# Fitting a minibinder to a Pallidibacillus glutaredoxin family protein

The chemical problem at this site was a helical surface that mixed leucine, valine, isoleucine and phenylalanine with polar and charged side chains. A binder had to cover the greasy groups without stranding their neighbors away from water. The target was a glutaredoxin family protein from Pallidibacillus, possibly a single domain of it, and the binder was a 90-residue minibinder. All structures and binding effects here were computed and would need confirming by experiment.

Target sequence: MVELILYAREGCHLCEEAELQLKVLQTSFPFNVKQIDIETDDQLNLKYGLSIPVIEYKGQVIQEGKIDTGKLILILQKIMEDNGCTI

Starting binder: SSDEREEIRRLELAAELFEQFFEAAEEDENGKYFKFLENMLKDIKAFDEILDRMEEREEGDDEIERIKERYKEVAEALEEFLEERRRRRS

Predicted complex (target, then binder):
Amino acid sequence: MVELILYAREGCHLCEEAELQLKVLQTSFPFNVKQIDIETDDQLNLKYGLSIPVIEYKGQVIQEGKIDTGKLILILQKIMEDNGCTI
Amino acid sequence: SSDEREEIRRLELAAELFEQFFEAAEEDENGKYFKFLENMLKDIKAFDEILDRMEEREEGDDEIERIKERYKEVAEALEEFLEERRRRRS
């Protein structure tokens, strides 16, 4: 199962938008989301604190900050194809 | 070509997803997704431009025309929704 990691924090409006986007995308694509609150880890806060929300797949940031819906759709379609998932 | 048919399929799925994003976000009474929807309209128009270029290569293609109509409908509905929300704020 494909897993995406969402790095976020409470009170982040752009993070709420990313959460909505991932929730809707899950209705069409079989993937899981692991949400990590960067405020719980000083190293994550240093790494991503100015970039949240950050969407990561297999250690690569695929989008961050203001998430572009169109690009996210295209990236997920590619990820699904690469993992043999038919939509 | 098979690559072009695959891209057409991807564009159709994207239209469905834009419709689902709009439906999910428009039920928010607090208006917290207004900026998201404004940005999404730009994405919808960019995808429609891709379809315009494909239509130039495949004049009269029924599948491309059907998908473009779907993009036109979601864009018009979203534009109307955003305009209505702007009037509430002023």

## Candidate 1: A14F

Ala14, in the binder's first helix, only grazed the target's Ile73 and Gln77. The A14F variant gave a predicted loss of affinity against the starting design. No reliable bound structure emerged, so the new contacts were unknown, but the ring may have needed more room than the site offered.

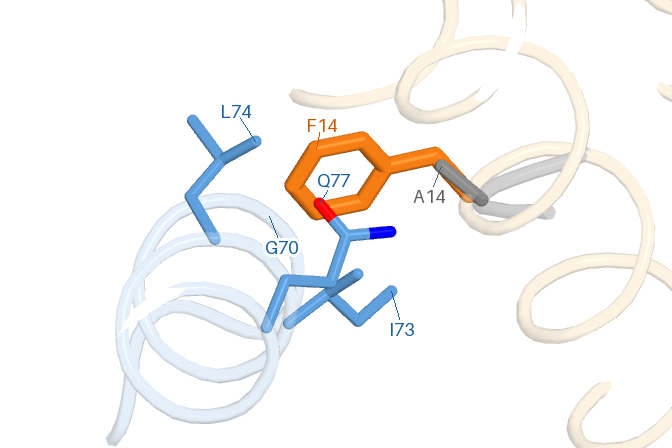
A14F laid onto the earlier pose near target Ile73 and Gln77, with the old side chain gray, the new one orange and target residues blue. Dashes in these pictures mark polar contacts in a single prediction; the discussion ignores those that don't recur across predictions.

## Candidate 2: F18L

The binder's Phe18, also in the first helix, rested against target Thr69 and Ile73. Applied to the starting design, F18L was predicted to be detrimental to binding. The complex could not be modelled with confidence. Leucine kept the hydrophobic character, so the ring's reach or flat face probably mattered.

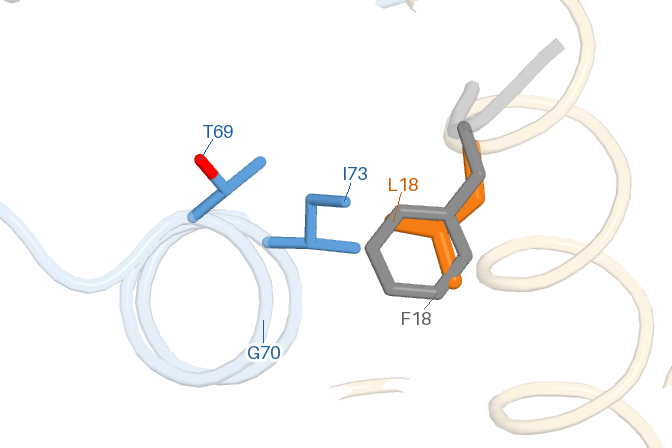
F18L with target Thr69, Gly70 and Ile73.

## Candidate 3: A14L and D43P

These replacements paired the binder's lightly engaged Ala14 with its second-helix Asp43, which lay against target Gly70 and hydrogen-bonded to the backbone of Thr69 and Gly70, despite the like charge of nearby Asp68. Predicted recognition of the target was poorer, and the starting design stayed.

The pose was uncertain. Leucine may have crowded the interface, while proline lacked the carboxylate and tends to disrupt helices; either could have been responsible.

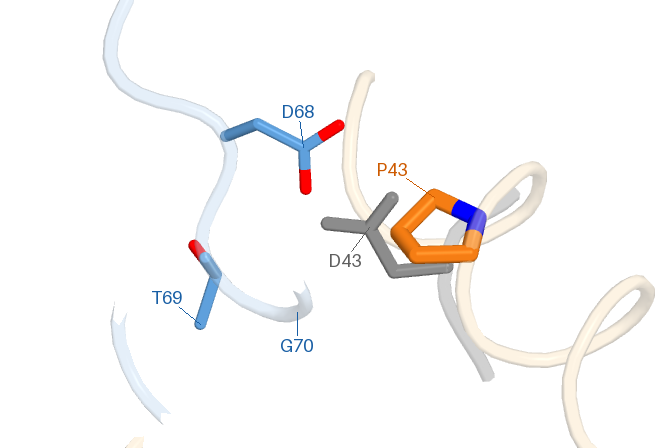
D43P laid onto the earlier pose near target Asp68, Thr69 and Gly70.

## Candidate 4: L13S and Q20K

In the binder's first helix, Leu13 leaned on target Phe29 and Ile87, and Gln20 hydrogen-bonded to target Thr27. The pair was flagged for a large predicted affinity gain and became the best design so far.

Ser13 merely brushed the target's Phe29 and Gln77, while Lys20 hydrogen-bonded to both Thr27 and Ser28. Lysine's long, flexible donor may have suited that hydroxyl-bearing edge, or removing leucine may have let the helix settle. Their contributions could not be separated.

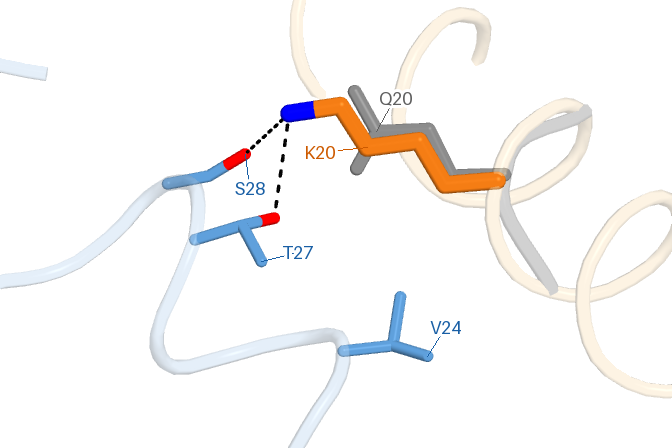
Q20K with target Val24, Thr27 and Ser28.

## Candidate 5: A14E and A24P

Both first-helix alanines of the binder made only glancing contact, Ala14 with target Ile73 and Gln77, and Ala24 with target Leu20 and Val24. The model indicated severely impaired binding, and the pair was dropped. No dependable pose was found. A larger, charged group beside Ile73 and a proline within the helix were both plausible liabilities.

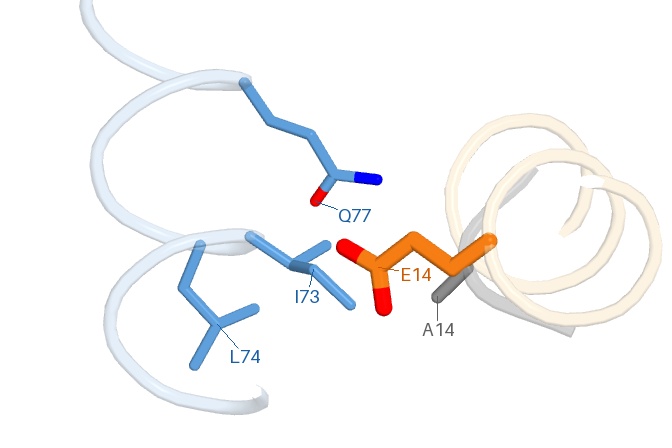
A14E laid onto the earlier pose near target Ile73, Leu74 and Gln77.

## Candidate 6: F21Q and M40S

The binder's first-helix Phe21 spanned target Gln21, Val24, Leu25, Thr69 and Ile73, while its second-helix Met40 just reached Thr69. This variant showed a large predicted affinity loss and was set aside. Its placement was unresolved, but two polar replacements probably left the greasy center poorly covered.

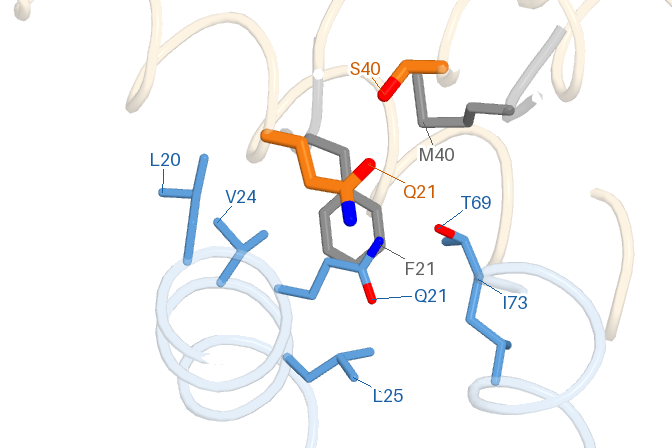
F21Q and M40S with target Gln21, Val24, Leu25, Thr69 and Ile73.

## Candidate 7: K20M and K32F

Binder Lys20 hydrogen-bonded to target Thr27 and Ser28. Binder Lys32, in a loop, formed a salt bridge with target Glu16 and met His13 through packing and a backbone hydrogen bond. Together, the replacements were predicted to be highly detrimental, so both lysines stayed.

No convincing complex resulted. Neither new side chain could donate a hydrogen bond or pair with a carboxylate, which likely hurt at these polar edges.

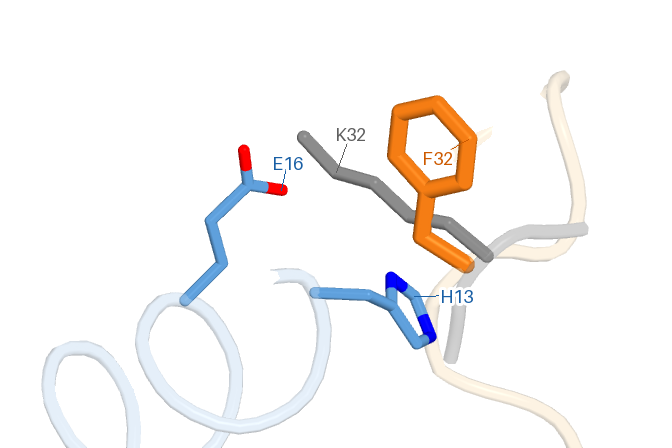
K32F laid onto the earlier pose near target His13 and Glu16.

## Candidate 8: A14F

This replacement returned in the binder carrying Ser13 and Lys20, where Ala14 still skimmed target Ile73 and Gln77. Predicted recognition was much poorer than for the best design so far. The pose was again unreliable, suggesting that shrinking the neighboring residue had not made space for a ring.

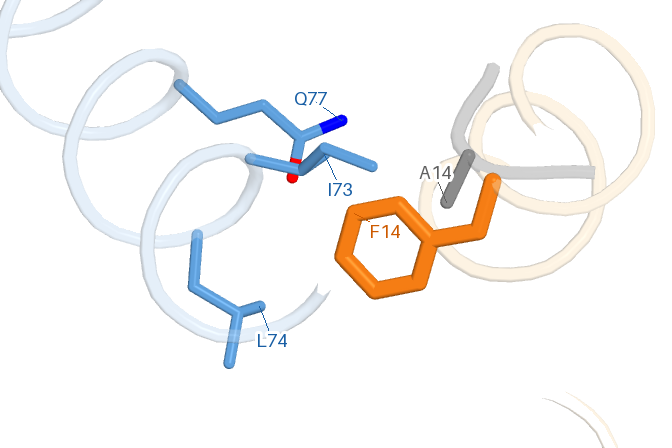
A14F with target Ile73, Leu74 and Gln77.

## Candidate 9: K35R

Lys35, in the binder's second helix, had no consistent contact with the target. K35R was flagged for a predicted affinity gain and joined the best design so far.

Arg35 sat near the target's Lys66, a like charge, and binder Lys20 picked up packing against target Val24. These contacts did not clearly explain the result, although arginine's broad guanidinium group offered more ways to engage a polar surface.

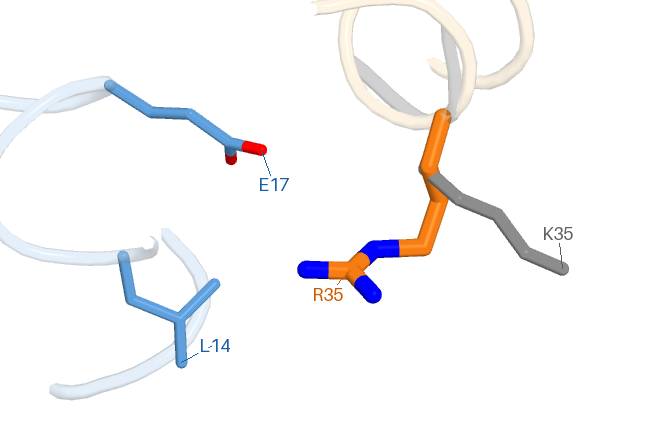
K35R with target Leu14 and Glu17.

## Candidate 10: L17M

The binder's Leu17, midway along the first helix, nestled against target Leu25, Phe29 and Ile73. The model returned sharply impaired binding for L17M, so leucine stayed. Methionine touched the same residues, leaving no obvious cause. Perhaps leucine's compact, branched shape fitted the patch better than a flexible, unbranched chain.

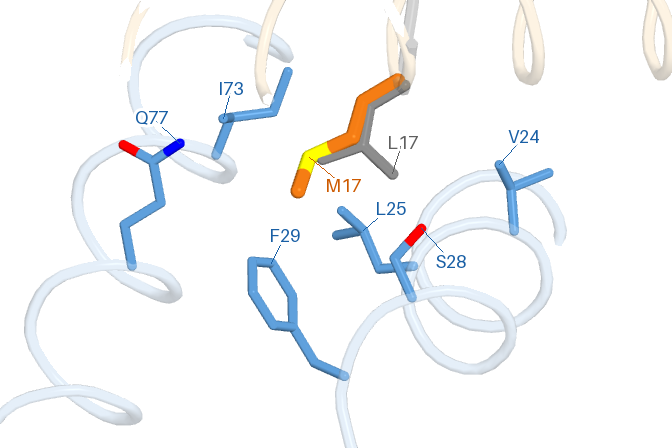
L17M with target Leu25, Phe29 and Ile73.

## Candidate 11: E6R and R10Q

Early in the binder's first helix, Glu6 lay near the like-charged target Glu81. Binder Arg10 formed a salt bridge with Glu81 and met Gln77 through packing and a backbone hydrogen bond. The variant brought a large predicted affinity loss and was discarded.

Arg6 found no lasting partner. Gln10 kept the Gln77 contacts but offered Glu81 only a neutral hydrogen bond. Losing the ion pair was the likeliest cost, though R10Q was not tried alone.

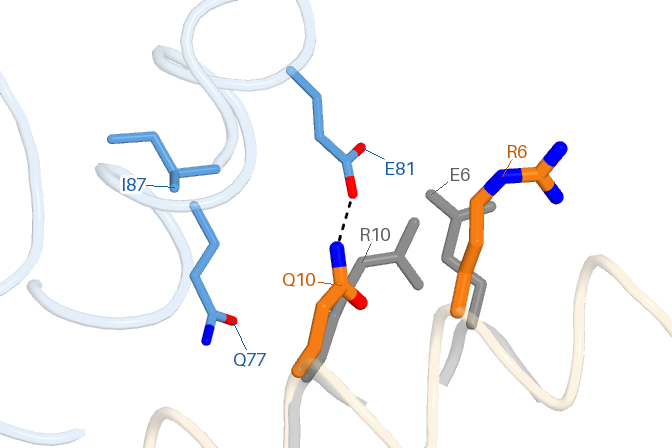
R10Q and E6R with target Gln77, Glu81 and Ile87.

## Candidate 12: A14F

With Arg35 now in the binder, Ala14 still had only marginal contact with target Ile73 and Gln77. Applied here, A14F was predicted to be strongly detrimental and was not kept. A trustworthy pose was again lacking, which pointed to a local size limit that persisted across backgrounds.

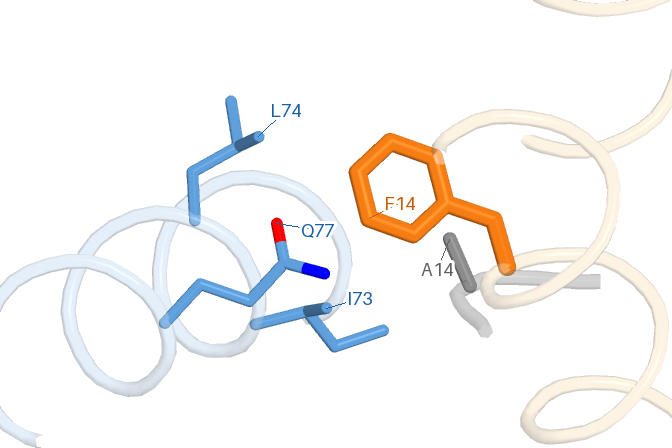
A14F with target Ile73, Leu74 and Gln77.

## Candidate 13: A14L

Leucine was now tried alone at binder Ala14, opposite target Ile73 and Gln77. Predicted recognition was much poorer, with no well-defined complex, and alanine remained. Even a nonaromatic, helix-friendly side chain seemed too big, so alanine's light contact probably reflected a narrow gap.

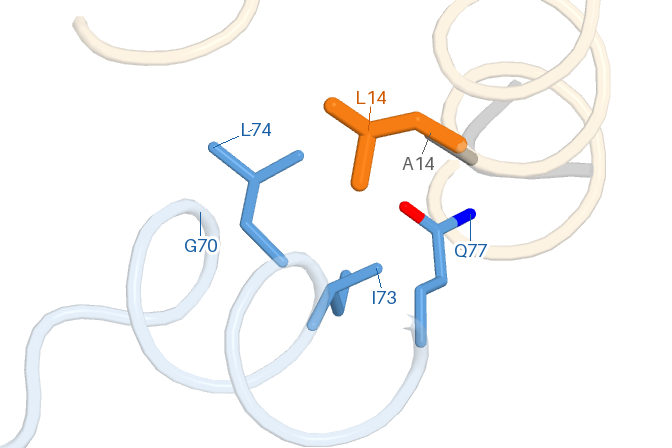
A14L with target Gly70, Ile73, Leu74 and Gln77.

## Candidate 14: L17F and D43G

Binder Leu17 sat on target Leu25, Phe29 and Ile73, while binder Asp43, near target Asp68, touched Gly70 and hydrogen-bonded to its backbone. The pair was flagged for a large predicted affinity loss and was dropped.

The binding mode was unclear. Phenylalanine may have misfitted a site shaped for leucine, and glycine removed the carboxylate while probably loosening the helix.

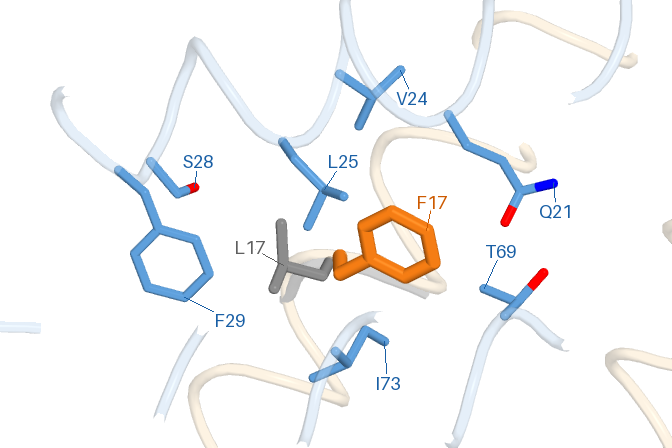
L17F laid onto the earlier pose near target Leu25, Phe29 and Ile73.

## Candidate 15: F21L

The binder's Phe21 covered target Gln21, Val24, Leu25, Thr69 and Ile73. The model indicated improved binding for F21L, which became the best design so far.

Leu21 touched only the target's Gln21 and Val24. Elsewhere, binder Phe18 gained packing on target Thr69, while binder Lys20 lost target Val24 and binder Phe36 lost target Leu20. More contact evidently could not explain the gain; a smaller but still hydrophobic side chain may have let the helices seat more comfortably.

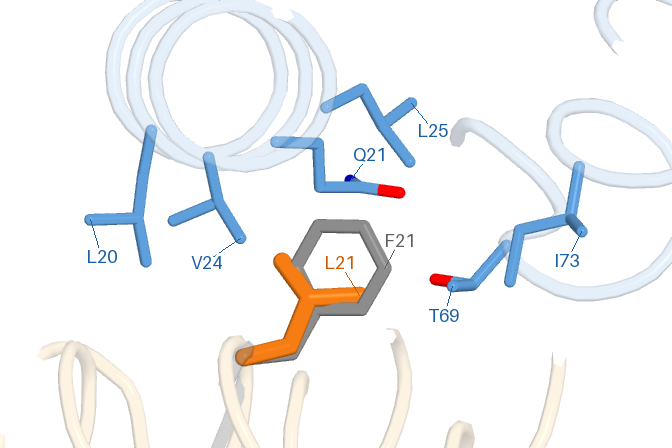
F21L with target Gln21, Val24, Leu25, Thr69 and Ile73.

## Candidate 16: F36L and R89A

Phe36, in the binder's second helix, lay against target Glu17 and Gln21, whereas its third-helix Arg89 had no regular contact. This variant gave a predicted affinity gain, and both replacements were carried forward.

Leu36 kept the same partners, and Ala89 remained unengaged. Binder Ala14 now packed against target Ile73, binder Leu17 against Ser28, and binder Leu21 against Leu20, although binder Lys20 lost its hydrogen bond to Ser28. Trimming the ring may have allowed a closer fit, but an indirect effect of R89A could not be excluded.

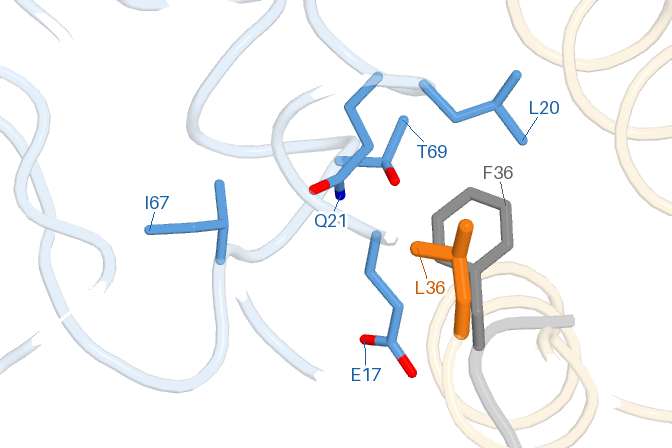
F36L with target Glu17, Leu20 and Gln21.

## Candidate 17: L36K

The binder's new Leu36 rested on target Glu17 and Gln21. L36K was predicted to be very detrimental to binding, so leucine stayed. No credible pose emerged. Despite the nearby glutamate, this position probably needed nonpolar packing, and partly burying an ammonium group would have been costly.

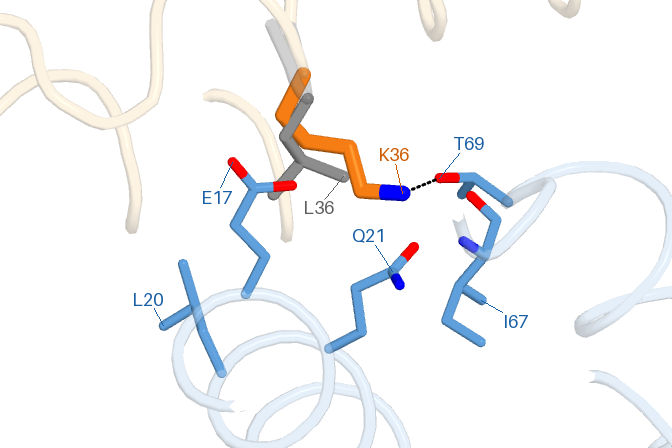
L36K with target Glu17, Leu20 and Gln21.

## Candidate 18: E12R

Glu12, in the binder's first helix, made no sustained contact with the target. In the E12R variant, predicted recognition was essentially intact, and the replacement was not adopted. Arg12 also found no partner, though binder Ala24 lost its packing on target Leu20. The position probably faced solvent, where reversing a charge mattered little.

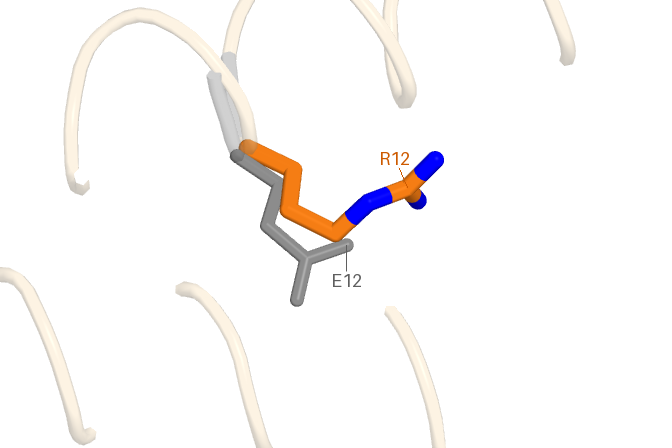
E12R, with no target residue close enough to be drawn.

## The final design

The overall best was candidate 16, carrying L13S, Q20K, F21L, K35R, F36L and R89A. It was predicted to bind far better than the starting design, with a confidently modelled interface.

Final binder: SSDEREEIRRLESAAELFEKLFEAAEEDENGKYFRLLENMLKDIKAFDEILDRMEEREEGDDEIERIKERYKEVAEALEEFLEERRRRAS

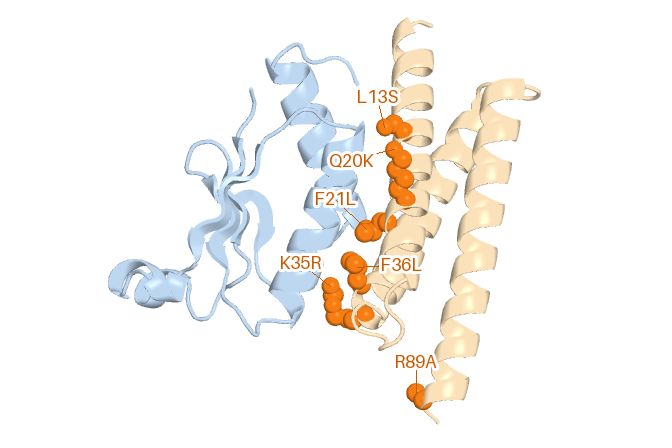
The final complex, with the target pale blue, the binder pale orange and side chains that differ from the start as orange spheres.

## What this target wanted

The predictions favored a closely fitted hydrophobic center. The binder's Leu17 lay on target Val24, Leu25, Phe29 and Ile73, its Phe18 on Thr69, Gly70 and Ile73, and its Ala14 tight against Ile73. Leucine also served at binder positions 21 and 36, around target Gln21. Binder Tyr33 and Phe47 covered target Leu20 and Leu74 respectively, but were never varied.

Around that center, the favored design placed positive side chains against target acids: binder Arg10 with Glu81, Lys32 with Glu16 and, in the final model, Arg35 with Glu17. Binder Lys20 hydrogen-bonded to target Thr27, and binder Asp43 to the Gly70 backbone. Apart from Arg35, these residues were only changed in pairs, so their individual value was less certain.

The predictions argued against enlarging binder Ala14, exchanging Leu17 even for methionine, shrinking Phe18 or putting lysine at position 36. With less certainty, they also disfavored a polar residue at position 21, proline or glycine in the contacting helices, and removing the rim's positive charges. Overall, they favored matching each side chain's size to its site over adding bulk.